Scientist: The target is a carrier domain-containing protein from Caldilinea: MQTTTVKLDRDTVVQVILAALRDVLESQGVEELPALDETTRLIGRSAVLDSMGLVTLIVEVEQRLEADYDLVVVLADDRAMSQTRSPFLSVATLADYVMQLAAEQV

The starting minibinder is: SEEEEIEAMFEELRKIFKELDEEAERMEEAVERRKEEEGEEEEEEEEEIVYYIYMMRILELVKAFRAFLAAVRRRRRRRRRRRRRRRQ

Colleague: All structures and binding outcomes here are computational predictions, not assay measurements.

Scientist: The binder's F17 rests against target S51, M52 and V55, with a backbone hydrogen bond to S51. Is F17L a stronger binder, a weaker one, or no change?

Colleague: Essentially no predicted change, so the starting design remains the current lead. Leucine keeps those contacts, suggesting they don't require a ring.

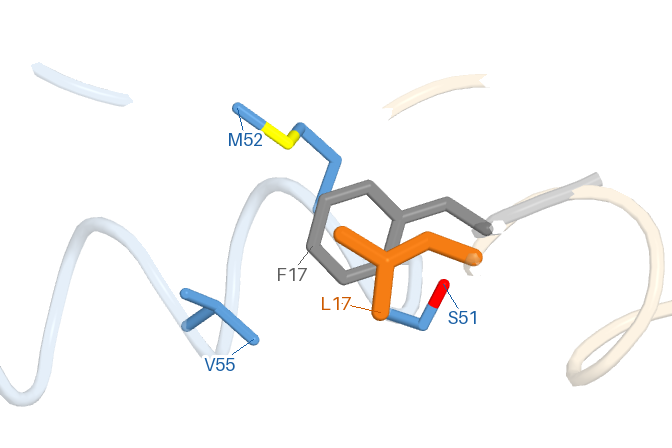
F17L beside target S51, M52 and V55, with the old side chain gray, the new one orange and target residues blue. Dashes in these pictures mark polar contacts in a single prediction; a bond that most other predictions lack is treated as absent in the text.

Scientist: Binder R77 forms a salt bridge with target E60 near target R64, while R75 has no steady partner. How does F17Y/R75Y/R77W affect the bound state?

Colleague: It is predicted to be greatly destabilised. No reliable pose emerges, so contacts cannot show which substitution is responsible.

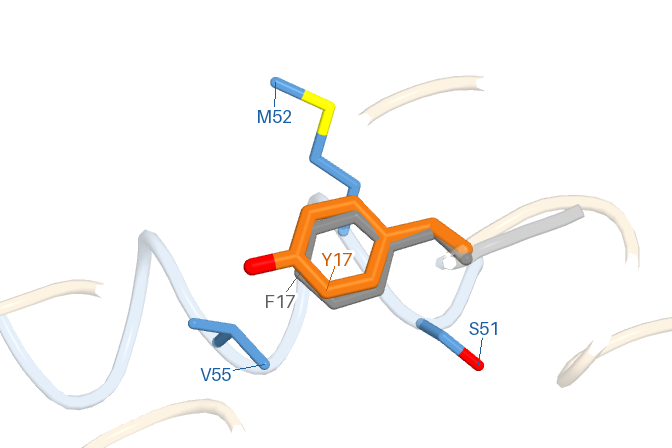
F17Y with target S51, M52 and V55.

Scientist: Binder R66 makes a salt bridge with target E62. Does R66S compromise binding?

Colleague: Yes, predicted binding suffers. Serine finds no lasting contact, so losing the charge pair may contribute, at least in this background.

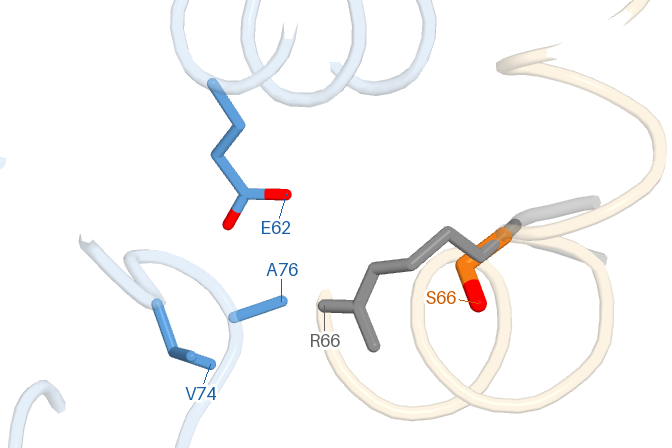
R66S with target E62, V74 and A76.

Scientist: The binder's I58 nestles against target S51, L54 and V55. Does the I58L mutant hold on as well?

Colleague: No, it is predicted to hold on less well. Leucine keeps those neighbours and binder Y54 gains a hydrogen bond to target S51, but the first helix loses contacts with target S51 and R45. The different branching may shift how the helices sit.

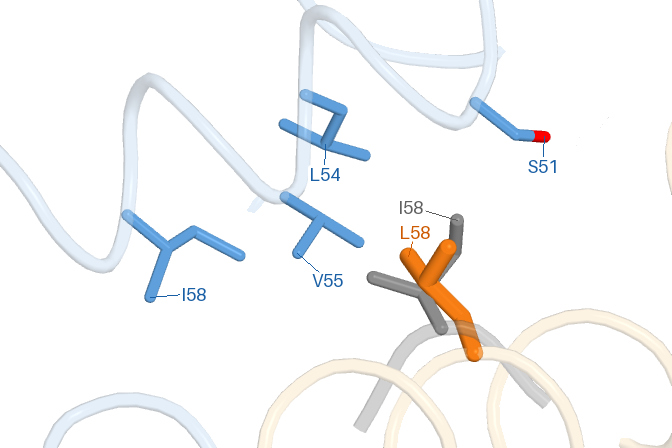
Binder I58L with target S51, L54, V55 and I58.

Scientist: Binder L61 only grazes target V55. Is L61Y stronger, weaker or unchanged?

Colleague: Weaker, by prediction. Tyrosine makes no steady target contact. Its bulk may fit poorly, but the contacts don't clearly explain the loss.

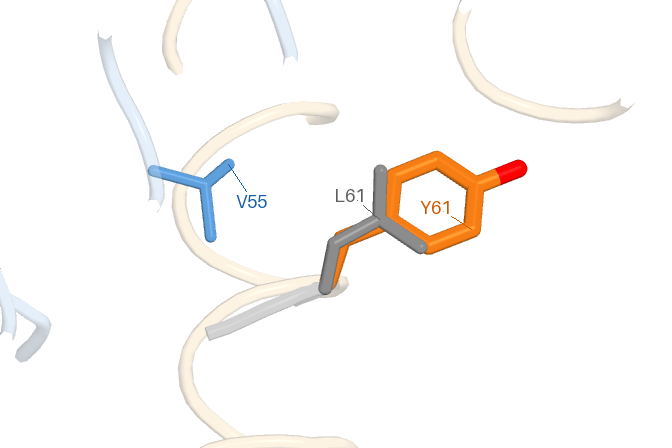
L61Y with target V55.

Scientist: Binder E43 and R66 pair with target R45 and E62, while L59 touches target A76, M81 and F88. What does E43L/L59I/R66A do to the bound state?

Colleague: Its computed stability is about the same, so the starting design stays. Both salt bridges go, isoleucine meets target A76, D77 and M81, and binder E28 gains packing against target R45. The E62 bridge seems dispensable in this combination.

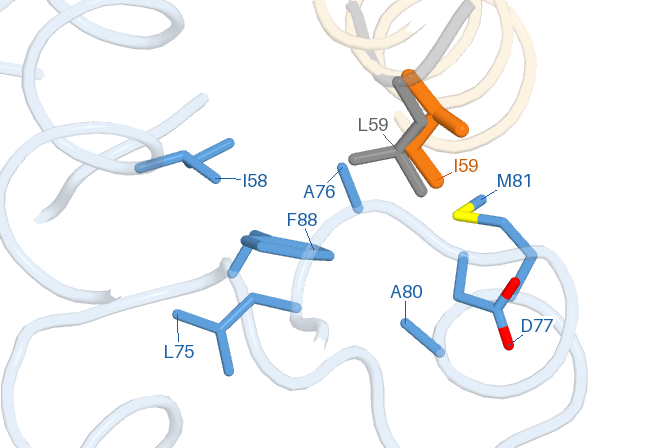
L59I with target A76, D77, M81 and F88.

Scientist: Binder Y51 lies against the target's loop residues I43, G44 and L89. Does Y51N compromise binding?

Colleague: No, it's a predicted improvement, and this mutant becomes the current lead. Asparagine touches only target I43. A smaller polar residue may sit more comfortably beside that loop, though the contacts alone don't explain the gain.

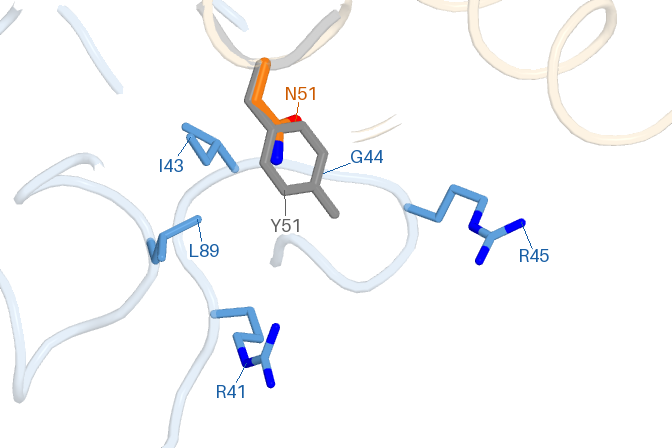
Y51N with target I43, G44, R45 and L89.

Scientist: Binder K63 forms a salt bridge with target D78. With K63N added, does the current lead hold on as well?

Colleague: Yes, about as well in the prediction, though K63N isn't kept. Asparagine merely brushes target A76, suggesting the bridge adds little.

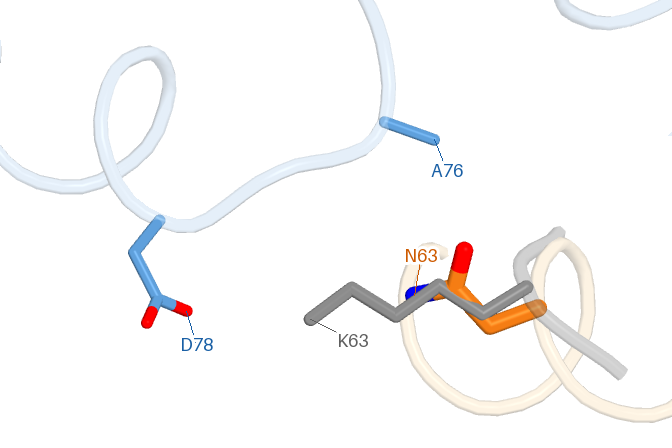
K63N with target A76 and D78.

Scientist: Binder E28 touches target R45, M55 meets target I43, L54, M81 and F88, and V62 meets target V55, I58 and A76. Is E28D/M55Q/V62I stronger, weaker or unchanged?

Colleague: A weaker predicted binder. Aspartate adds a backbone hydrogen bond with target R45, and isoleucine keeps valine's partners. Glutamine loses target L54 and hydrogen bonds to target S86. An amide in that greasy patch may be costly, but its effect isn't isolated.

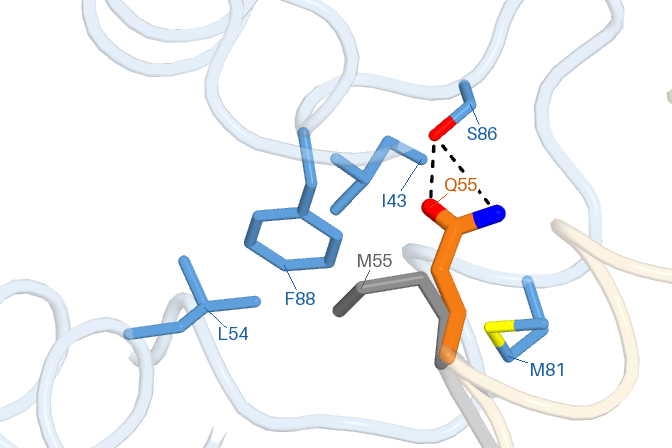
M55Q with target I43, L54, M81, S86 and F88.

Scientist: In the current lead, L69 just skims target V59. How would you characterise the impact of L69I on the bound state?

Colleague: It is essentially unaltered in the model, so leucine stays. Isoleucine leans on target V55, perhaps trading one modest hydrophobic contact for another.

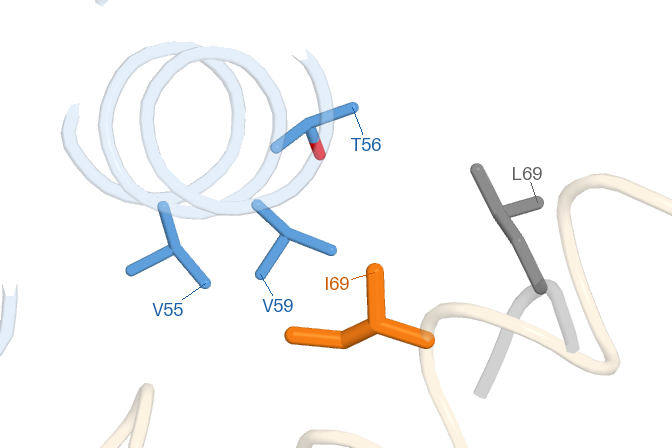
L69I with target V55, T56 and V59, the old binder overlaid on the new pose.

Scientist: Binder F65 has no consistent target contact. Does F65Y compromise binding?

Colleague: No, predicted binding improves, and F65Y joins Y51N in the current lead. Tyrosine settles against target V55 and V59, although binder K63 loses its salt bridge. Covering those valines probably helps; no hydrogen bond to the target is evident for the hydroxyl.

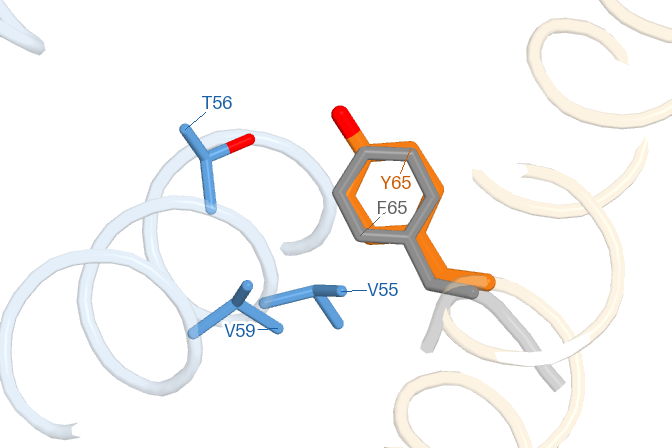
F65Y with target V55, T56 and V59.

Scientist: Binder Y54 touches target I43 and S51 and hydrogen bonds to the latter's backbone. Binder E43 pairs with target R45, and M55 occupies the target's greasy patch. Does E43K/Y54M/M55Q hold on as well?

Colleague: No, its predicted hold is far weaker. Lysine has no steady partner, methionine scarcely reaches target S51, and glutamine contacts target M81 and hydrogen bonds to S86. Lost packing and the missing backbone bond plausibly matter, though the substitutions' shares are unclear.

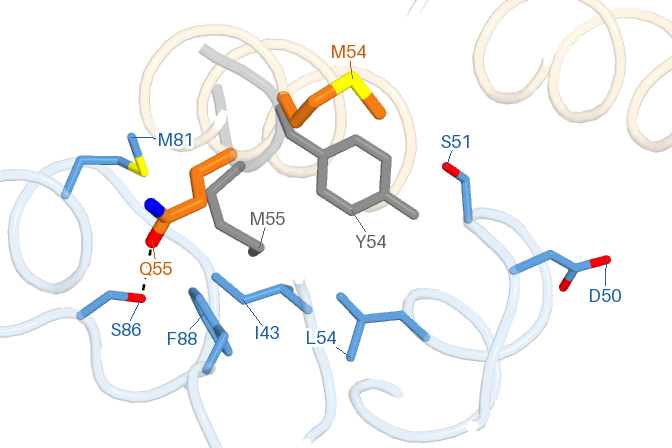
Y54M/M55Q with target I43, S51, L54, M81, S86 and F88.

Scientist: Binder M56 rests on target M81. Is M56K stronger, weaker or unchanged?

Colleague: No real change is predicted, and it isn't adopted. Lysine still touches target M81, its hydrocarbon stem presumably standing in for methionine.

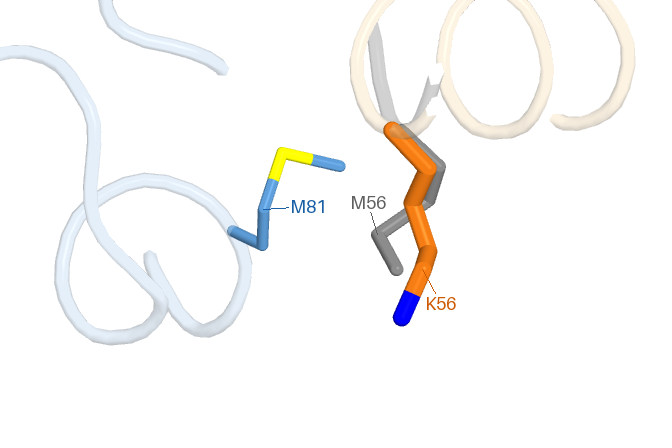
M56K with target M81.

Scientist: How does Y54L alone affect the bound state, given that tyrosine's contacts with target I43 and S51?

Colleague: The modelled bound state is greatly destabilised. Leucine retains target I43 but loses both packing and the hydrogen bond at S51. Binder F10, N51 and M55 lose contacts too. Tyrosine's reach and hydroxyl probably anchor this region in a way neither leucine nor methionine can.

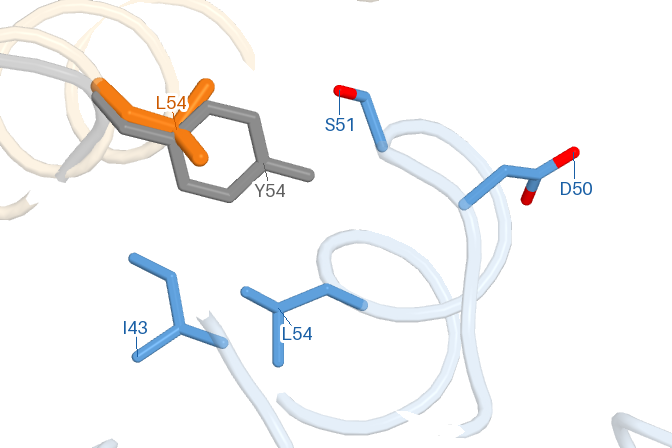
Y54L with target I43, D50, S51 and L54.

Scientist: Binder L59 now touches target A76, D77 and M81. Does L59I alone compromise binding?

Colleague: No, it roughly matches the current lead in the prediction and isn't kept. Isoleucine has the same partners, so branching seems unimportant here.

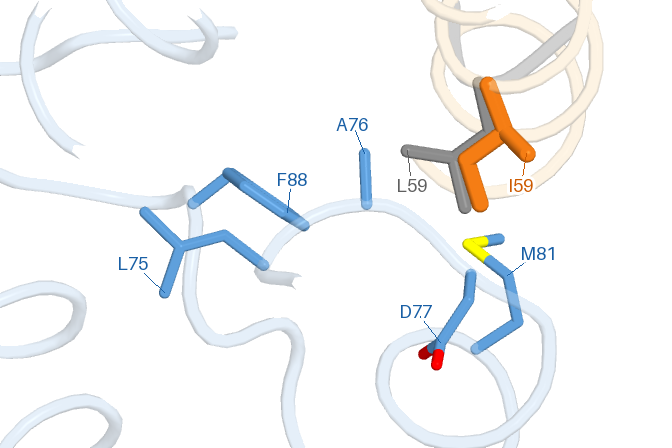
L59I with target A76, D77 and M81.

Scientist: Take F17Y/E43A/L59Q, where the old residues contact the target's S51/M52/V55 patch, R45 and A76/D77/M81 patch, respectively. Does this mutant hold on as well?

Colleague: Yes, and even better by prediction, making it the current lead. Tyrosine preserves phenylalanine's contacts. Alanine gives up the bridge to target R45, but binder E40 forms one. Glutamine keeps target A76 and D77, leaves M81 and hydrogen bonds to D78. An amide may suit that acidic stretch, though no single substitution can take the credit.

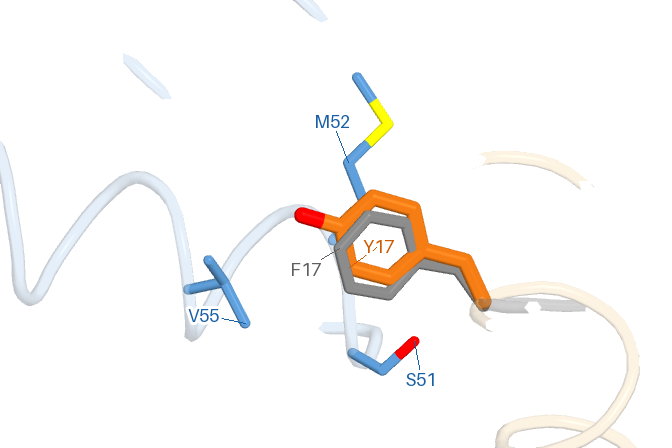
F17Y with target S51, M52 and V55.

Scientist: Binder R82, late in the second helix, has no steady target partner. Is R82G stronger, weaker or unchanged?

Colleague: Predicted binding is about unchanged, and arginine stays. Glycine makes no contact either, as expected away from the interface.

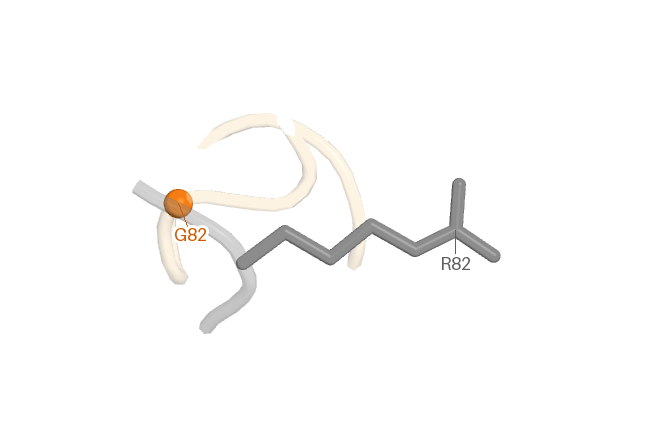
R82G, with the old binder overlaid on the new pose and no target residue near enough to draw.

Scientist: Which design is best overall?

Colleague: The one carrying F17Y/E43A/Y51N/L59Q/F65Y, which has a confidently modelled interface and is predicted to bind far better than the start: SEEEEIEAMFEELRKIYKELDEEAERMEEAVERRKEEEGEEEAEEEEEIVNYIYMMRIQELVKAYRAFLAAVRRRRRRRRRRRRRRRQ

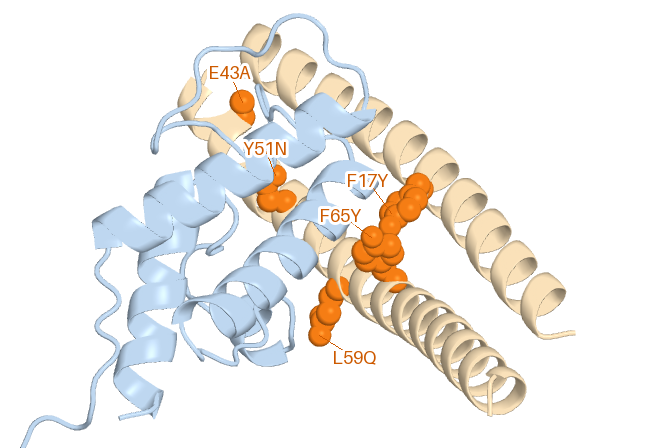
The final complex, with the target pale blue, the binder pale orange and side chains that differ from the start as orange spheres.

Scientist: What does this target want from a binder?

Colleague: The predictions favor a hydrophobic centre with polar edges. Binder position 54 wants tyrosine, packing against target I43 and hydrogen bonding to the S51 backbone. Binder M55, I58 and V62 cover the target's I43, L54, V55, I58, M81 and F88, and tyrosine at binder 65 extends that cover to target V59. On the first helix, a ring or leucine at 17 meets target M52, while binder D21 hydrogen bonds to target S51.

At the edges, they favor asparagine over tyrosine at binder 51. The best design also has glutamates around target R45 and glutamine at binder 59 beside target D78, though their individual benefits are untested. Binder positions 43, 56, 63, 69 and 82 appear more tolerant.

The predictions argue most against replacing binder Y54, and also against I58L, L61Y and R66S alone. M55Q and R75Y/R77W warrant caution, since they appear only in combinations predicted to bind worse.